Engineer: The target is a bacterial HypC/HybG/HupF family hydrogenase formation chaperone, with this sequence: MCLAVPCKVIEIEGRHALVEGAGHRRQVETLLLKNKDVRVGDYLLVHEELAITILPTDEALRILKMIESLSELPGVH

The starting antibody Fv, numbered sequentially along each chain (heavy, HC; light, LC), is: VH: QVQLQESGPGLVKPSETLSLTCTVSGFSSSLSTVSWIRQPPGKGLEWIGYILNSGRTNFHSPLKSRVTISVDTSKNQFSLKLSSVTAADTAVYYCAKPPRYTEGRYRYGDGFAYWGQGTLVTVSS VL: DIQMTQSPSSLSASVGDRVTITCRASENIDNDLAWYQQKQGKAPKLLLYAADNLADGVPSRFSGSGSGTDYTLTISSLQPEDFATYFCQHSYDSSYTFGQGTKLEIK

Predicted complex (target, then binder):
Amino acid sequence: MCLAVPCKVIEIEGRHALVEGAGHRRQVETLLLKNKDVRVGDYLLVHEELAITILPTDEALRILKMIESLSELPGVH
Amino acid sequence: QVQLQESGPGLVKPSETLSLTCTVSGFSSSLSTVSWIRQPPGKGLEWIGYILNSGRTNFHSPLKSRVTISVDTSKNQFSLKLSSVTAADTAVYYCAKPPRYTEGRYRYGDGFAYWGQGTLVTVSS
Amino acid sequence: DIQMTQSPSSLSASVGDRVTITCRASENIDNDLAWYQQKQGKAPKLLLYAADNLADGVPSRFSGSGSGTDYTLTISSLQPEDFATYFCQHSYDSSYTFGQGTKLEIK
């Protein structure tokens, strides 16, 4: 499975969203989220600038914590 | 208020490159996505393309080989270059963007809520 | 690319008439459709998005309907200021295609 990252929605602009994840802001395509209501403050699962789904906040934060912990371990990729 | 302003030469010779700039103002601290759209005199609207700040582009397929779009995010300036122009490229050129929401929610299914005034580019010897 | 076909290409109507303009997509666009009004010499103005959502500041006499490939714009009681050309536009895939336009003339 390619590594997908939870990102928080900061702004919505048409079918694009400005999201923040791992300290970085970026624009993502929301094409796969058609017919889903997206709110500022939601967490999206993002892969290569494409939003895949909306995550519950508690799950998104758990995943982000896990990713952060792995990056702090010596020799772990 | 969000404002868009197109600028560039109004006359371009055949076979040369058309070059326009769109400046976006009146927004707070976000990155914007701007589309370029053109309208030949007396005819319909043709979407040209956009670029994301990551460099990801989407272009209208028939124009793709001749179109370059770039963004200077520090100046909120979007540039359009269209190479190898002919008389068929004579048009009013617009930049346009959808609405931006920093709170609440937005339904999927955008429209271009903000447009520049347009600039006529004539391709003529 | 998805093709957008509007009909009619032009029509004439009287103040107070109910007017309907149609837009057909060459494939399903799942309500990802906008309608624009353009007066001569001006940039287009967004009327509706997502097929049936009224844009800010647009009079309630404008409405949209449809699904799949077939969509309509309705003006319930035509006003003199509604003389314009109307365009539909999809945003379903990575491209954005406009219909060829419908010119509305008011008698």

Analyst: Every structure and effect here is a computer prediction, and none is confirmed by experiment.

Engineer: What does HC S30->L do in CDR-H1, where the serine has no lasting contact with the target?

Analyst: The prediction is essentially unchanged, so the parent sequence stays. The leucine only grazes target E11, L18 and R25. Its neighbor HC L31 gains packing on target I12, E13 and A17, while HC S32 and T33 lose hydrogen bonds, apparently an even trade.

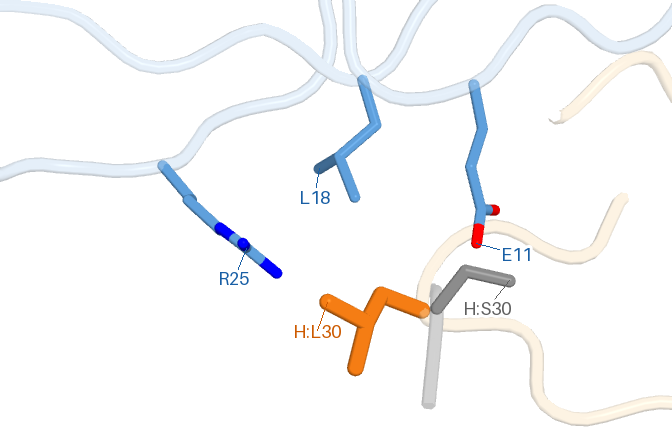
HC S30->L near target E11, L18 and R25, with the old side chain gray, the new one orange and target residues blue. Only one of the repeated predictions is pictured each time, with dashes for its possible hydrogen bonds; the text follows the consensus of the predictions, so the two can differ.

Engineer: How about HC L31->P + HC D110->Y + LC D30->Y? HC L31 rests against target Q27, HC D110 brushes target G14, and LC D30 hydrogen-bonds to target N35.

Analyst: The variant comes out behind in the prediction, with no reliable placement on the target. Proline could distort CDR-H1, or the tyrosines could crowd the interface, but these effects cannot be separated.

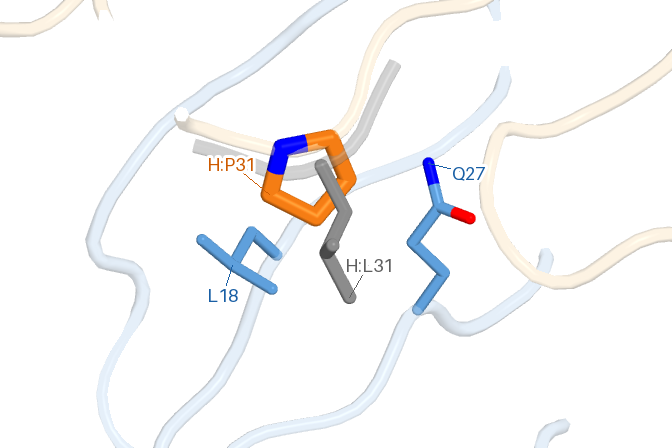
HC L31->P with target L18 and Q27.

Engineer: And HC R107->S, at a CDR-H3 position with no persistent target contact?

Analyst: The predicted effect is neutral, and the substitution is not kept. Serine makes no lasting contact either, which suggests that the starting design depends little on this side chain.

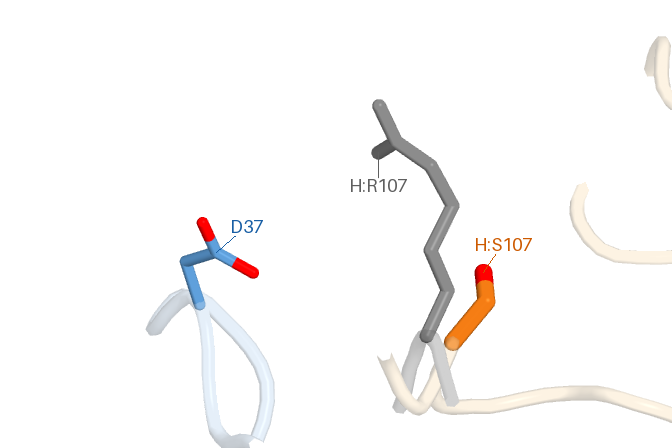
HC R107->S with target D37.

Engineer: LC Y96 lies against target R15 and hydrogen-bonds to it. What happens with LC Y96->V?

Analyst: The calculation has no real preference, so tyrosine stays. Valine loses both interactions, while HC L31 gains packing on target E11, I12 and E13. The ring seems dispensable here, perhaps because LC backbone groups also hold target R15.

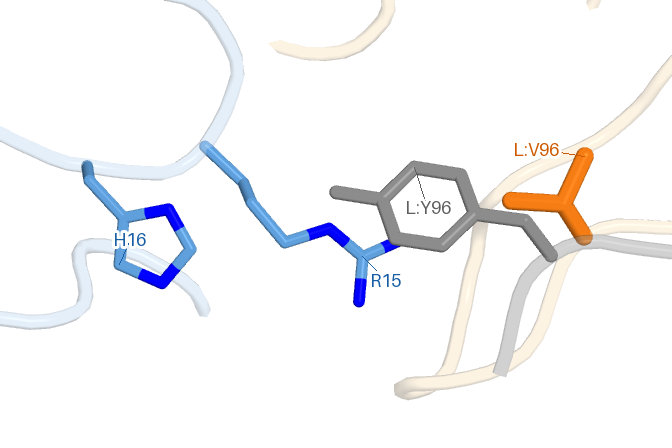
LC Y96->V with target R15 and H16.

Engineer: What about HC T33->I + HC R100->K + HC Y101->A?

Analyst: HC T33 hydrogen-bonds to target Q27, packs against H16 and bonds to E13 through its backbone. HC R100 lies against target E11, and HC Y101 pairs backbones with target I12. The modelled interaction gets weaker, and no dependable binding arrangement emerges. Losing threonine's hydroxyl in polar surroundings could contribute, though any of the substitutions may be responsible.

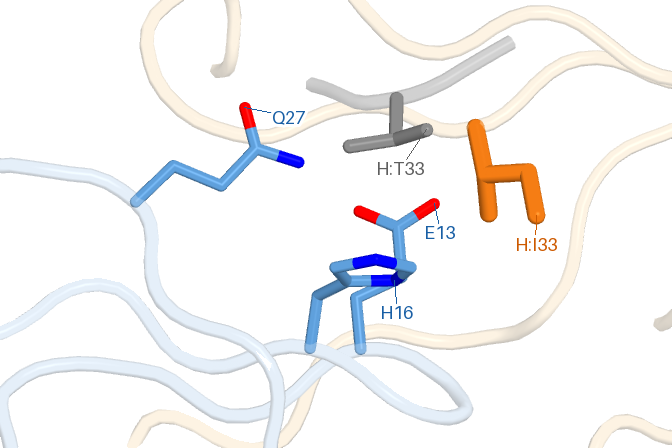
HC T33->I with target E13, H16 and Q27.

Engineer: HC P99 only skims target I12, E13 and G14. Does HC P99->K matter?

Analyst: It comes out level with the parent sequence and is set aside. Lysine skims the same residues without forming a salt bridge, so its charge probably has little to do there.

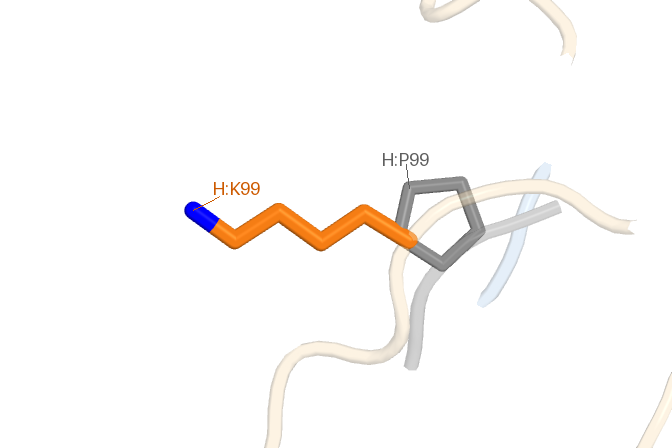
HC P99->K, with no target residue near enough to be drawn.

Engineer: Then HC Y108->K? The tyrosine packs against target R15, T30, L31 and K34, and hydrogen-bonds to the backbone of target L31.

Analyst: The modelled interaction gets stronger, and this variant becomes the parent sequence. Lysine makes only glancing contact with target L31 and L33. Elsewhere, the HC S30 backbone bonds to target Q27 and HC L31 packs against target I12 and E13, while HC S32 and T33 lose hydrogen bonds. Removing the ring may let the loops settle differently, but similar shifts occur in neutral variants, so the contacts do not fully explain the gain.

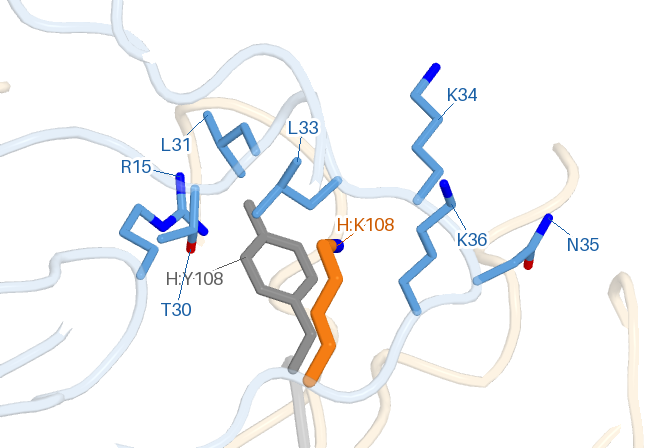
HC Y108->K with target R15, T30, L31, L33, K34, N35 and K36.

Engineer: In this parent sequence, HC T33 sits against target E13. How does HC T33->H fare?

Analyst: It is strongly disfavored by the calculation, and the complex cannot be placed with confidence. Histidine can hydrogen-bond, but its ring may be too large for the space. The earlier isoleucine is also bigger than threonine, although it comes with other substitutions.

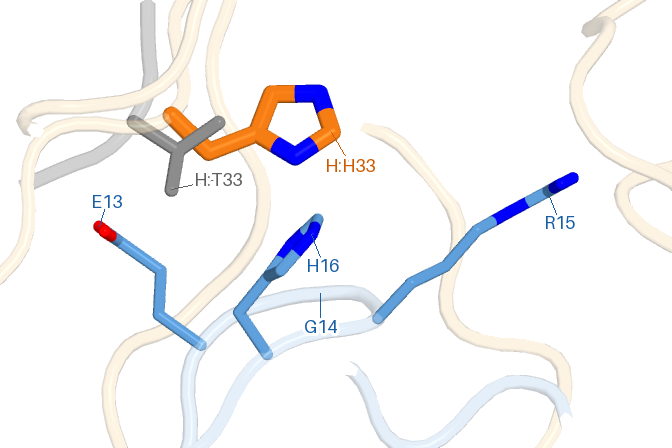
HC T33->H with target E13, G14, R15 and H16.

Engineer: In CDR-H2, HC S54 hydrogen-bonds to target Q27. What does HC S54->N give?

Analyst: The predicted effect is negative. Asparagine keeps a hydrogen bond to target Q27 and adds packing against it, so the contacts offer no explanation for the decline.

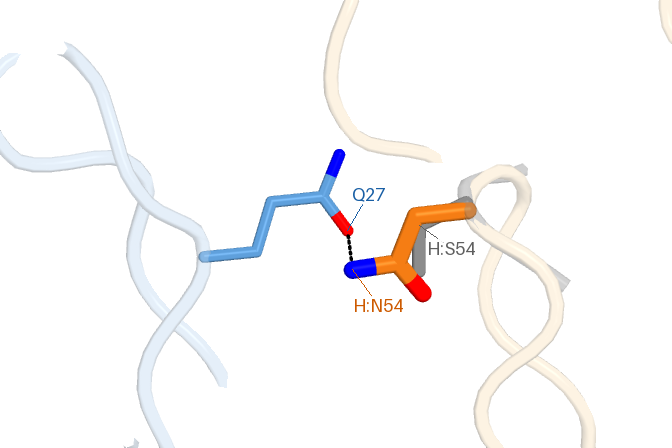
HC S54->N with target Q27.

Engineer: And HC P98->A, where the proline lies against target E13 and G14?

Analyst: That falls behind in the prediction. Alanine hardly reaches either residue, and CDR-H1 slips back toward its starting contacts, with HC L31 leaving target I12 and E13. Proline probably supplies both a close-fitting surface and a rigid base for CDR-H3.

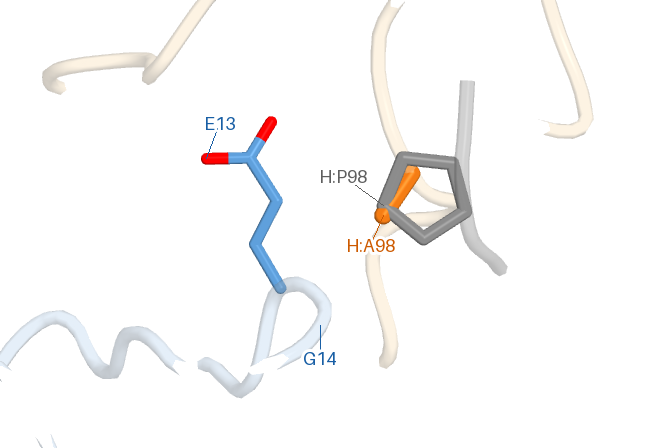
HC P98->A with target E13 and G14.

Engineer: HC E103 makes only light contact with target V40. What comes of HC E103->I?

Analyst: The modelled interaction weakens. Isoleucine is no more engaged with target V40, and the contacts reveal no cause. It may simply leave a hydrophobic side chain exposed where glutamate suits the solvent.

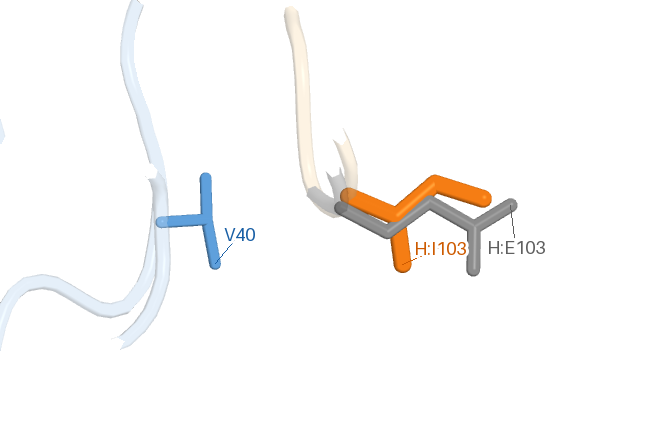
HC E103->I with target V40.

Engineer: HC L31 now packs against target I12, E13, H16, A17, L18 and Q27. What about HC L31->R?

Analyst: The predicted effect is strongly negative, with no credible docked structure. Leucine lies across neighboring target strands, and a long, charged arginine probably cannot fit that partly nonpolar patch, despite the glutamates nearby.

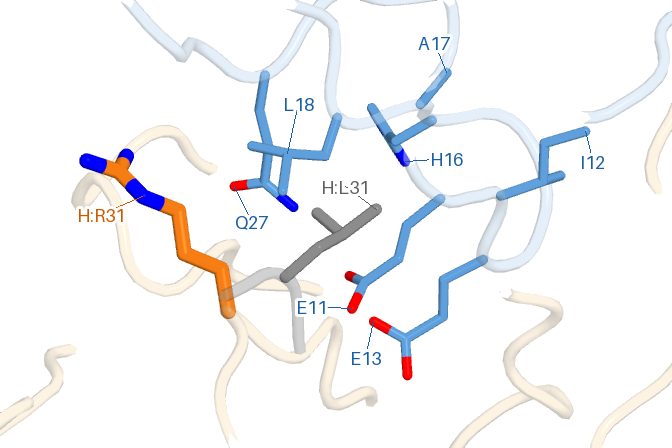
HC L31->R with target E11, I12, E13, H16, A17, L18 and Q27.

Engineer: How does HC S30->T + HC R100->K + HC Y101->A compare?

Analyst: In the parent sequence, the HC S30 backbone bonds to target Q27, HC R100 forms a salt bridge with target E11, and HC Y101 packs and pairs backbones with target I12. The calculation disfavors the variant. Lysine keeps the bridge and alanine keeps the contacts with target I12, but threonine loses the bond to target Q27, and HC L31 comes away from target I12, E13 and H16. That displacement may be the cost, though no single substitution can be blamed.

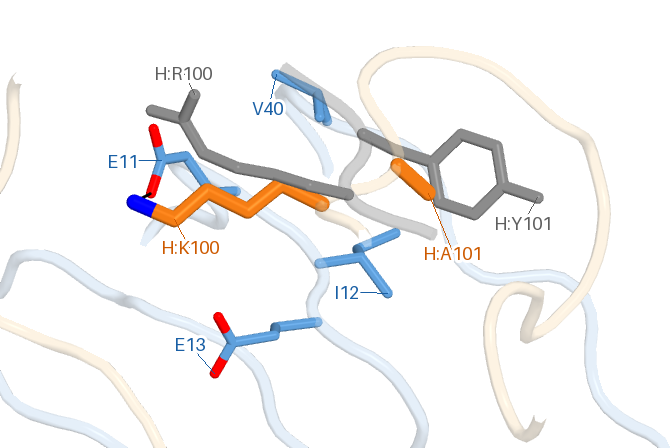
HC Y101->A + HC R100->K with target E11, I12, E13 and V40.

Engineer: What about HC R100->Q alone, replacing the arginine that bridges to target E11?

Analyst: It comes out behind in the prediction. Glutamine hydrogen-bonds to target E11 in place of the salt bridge. In this setting, that neutral contact seems not to make up for the charge pair.

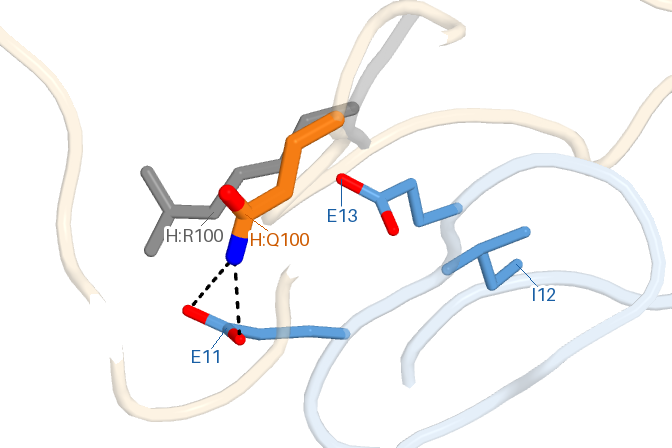
HC R100->Q with target E11, I12 and E13.

Engineer: And HC S29->G + HC P99->K + HC R100->N? HC S29 has no regular contact, HC P99 skims target I12, E13 and G14, and HC R100 bridges to target E11.

Analyst: The modelled interaction gets much stronger, and all three substitutions enter the parent sequence. Asparagine hydrogen-bonds to target E11 and E13, glycine grazes target E11, and lysine stays as peripheral as proline. Target E11 also gains hydrogen bonds from the HC S30 side chain and the backbones of HC S30 and L31.

A flexible glycine and a shorter side chain at HC 100 may let CDR-H1 close around that glutamate. HC P99->K alone is neutral in the starting design, but the credit here belongs to the combination.

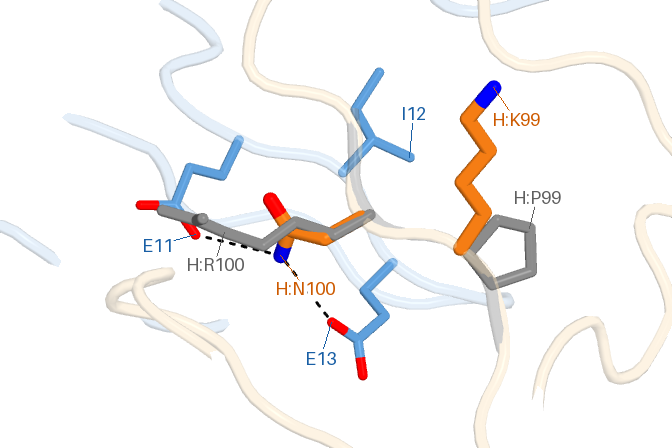
HC R100->N + HC P99->K with target E11, I12 and E13.

Engineer: What follows from HC N100->H + HC R105->G + LC S94->H?

Analyst: HC N100 bonds to target E11 and E13, HC R105 packs against target D37 and the like-charged R39, and the LC S94 backbone bonds to target R15. The variant lands far behind in the prediction. HC H100 keeps the bond to target E11 but merely packs against E13, and glycine loses the arginine's contacts. LC H94 trades target R15 for a bond to E29 and packing on target L31. The lost contacts plausibly outweigh the new ones, but their separate shares are unknown.

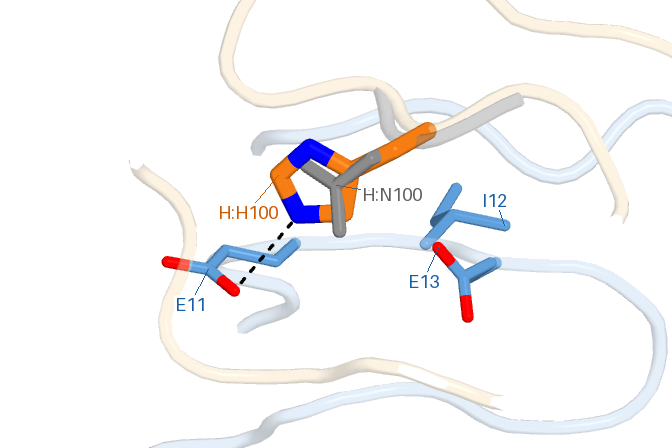
HC N100->H with target E11, I12 and E13.

Engineer: How about HC G29->K + HC P98->R + HC N100->F? The glycine grazes target E11, the proline rests on target E13 and G14, and the asparagine bonds to both glutamates.

Analyst: The calculation disfavors it heavily and finds no trustworthy arrangement. Each substitution adds bulk near the same target strand, and phenylalanine cannot replace asparagine's side-chain hydrogen bonds. Crowding is a reasonable guess, without singling out one position.

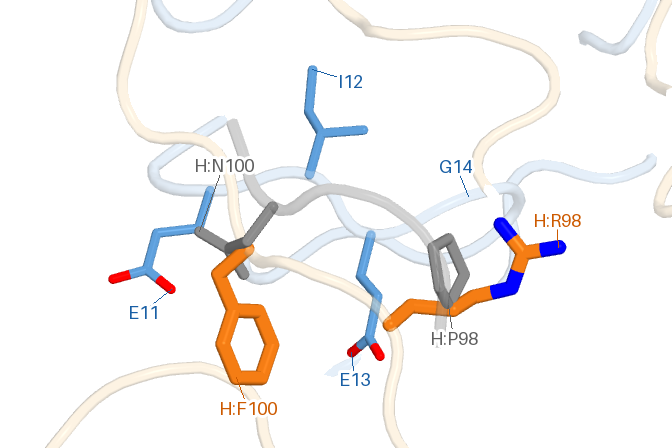
HC N100->F + HC P98->R with target E11, I12, E13 and G14.

Engineer: HC L52 packs against target H16 and Q27. What does HC L52->Q do?

Analyst: The predicted effect is positive, and the substitution is kept. Glutamine still packs against target H16 and adds a hydrogen bond to E29. HC R56 gains a salt bridge with target E29 and HC T33 bonds to target H16, while HC N53 and S54 lose their bonds to target Q27. An amide probably suits this polar surface better than leucine does.

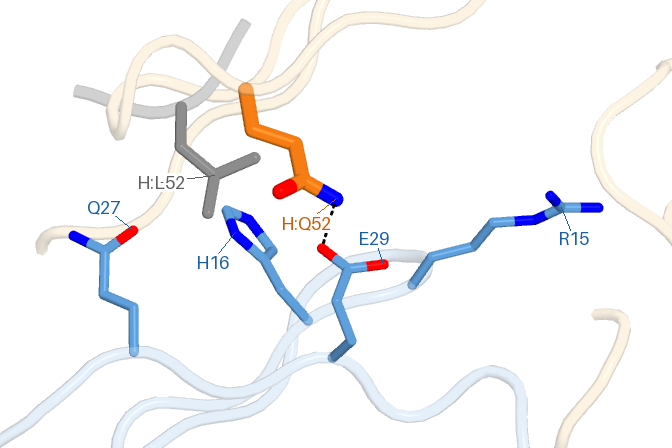
HC L52->Q with target R15, H16, Q27 and E29.

Engineer: Which design is best overall?

Analyst: That variant, which is far ahead of the start in the prediction and has a confidently modelled interface. It carries HC S29->G + HC L52->Q + HC P99->K + HC R100->N + HC Y108->K, with LC unchanged: VH: QVQLQESGPGLVKPSETLSLTCTVSGFSGSLSTVSWIRQPPGKGLEWIGYIQNSGRTNFHSPLKSRVTISVDTSKNQFSLKLSSVTAADTAVYYCAKPKNYTEGRYRKGDGFAYWGQGTLVTVSS VL: DIQMTQSPSSLSASVGDRVTITCRASENIDNDLAWYQQKQGKAPKLLLYAADNLADGVPSRFSGSGSGTDYTLTISSLQPEDFATYFCQHSYDSSYTFGQGTKLEIK

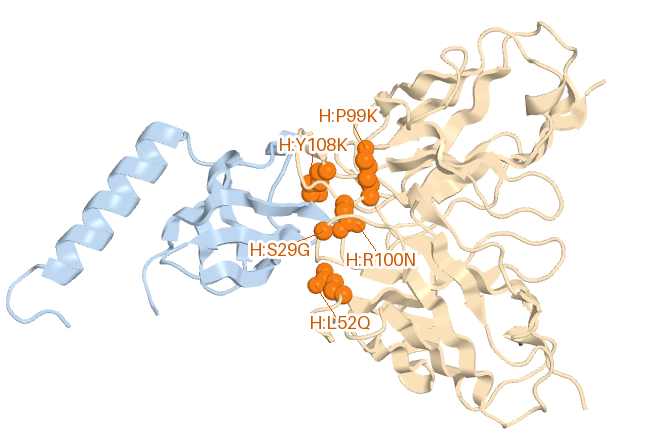
The whole final complex, with the target pale blue, the binder pale orange and side chains that differ from the start as orange spheres.

Engineer: So what does this target want from a binder?

Analyst: The predictions favor compact hydrogen-bonding groups around target E11 and E13, supplied by HC S30, T33 and N100, with HC K97 forming a salt bridge to E13. Asparagine at HC 100 is supported only alongside HC G29 and K99. Close packing comes from leucine at HC 31, across target E11 to E13 and H16 to L18, and from proline at HC 98, against target E13 and G14.

Target E29 suits polar or positive partners, here HC Q52 and R56. CDR-H3 pairs backbones with target I12, V40, V38 and K36 through HC Y101, G104, Y106 and K108, and lysine is favored over tyrosine at HC 108. HC R105 and R107 bridge to target D37, while the LC S91 and D93 backbones and LC Y96 hold target R15, although HC R107 and LC Y96 are replaceable in the starting design.

The calculations argue most clearly against arginine at HC 31 and histidine at HC 33. They also disfavor alanine at HC 98, asparagine at HC 54, isoleucine at HC 103, glutamine alone at HC 100, and combinations that put a ring at HC 100.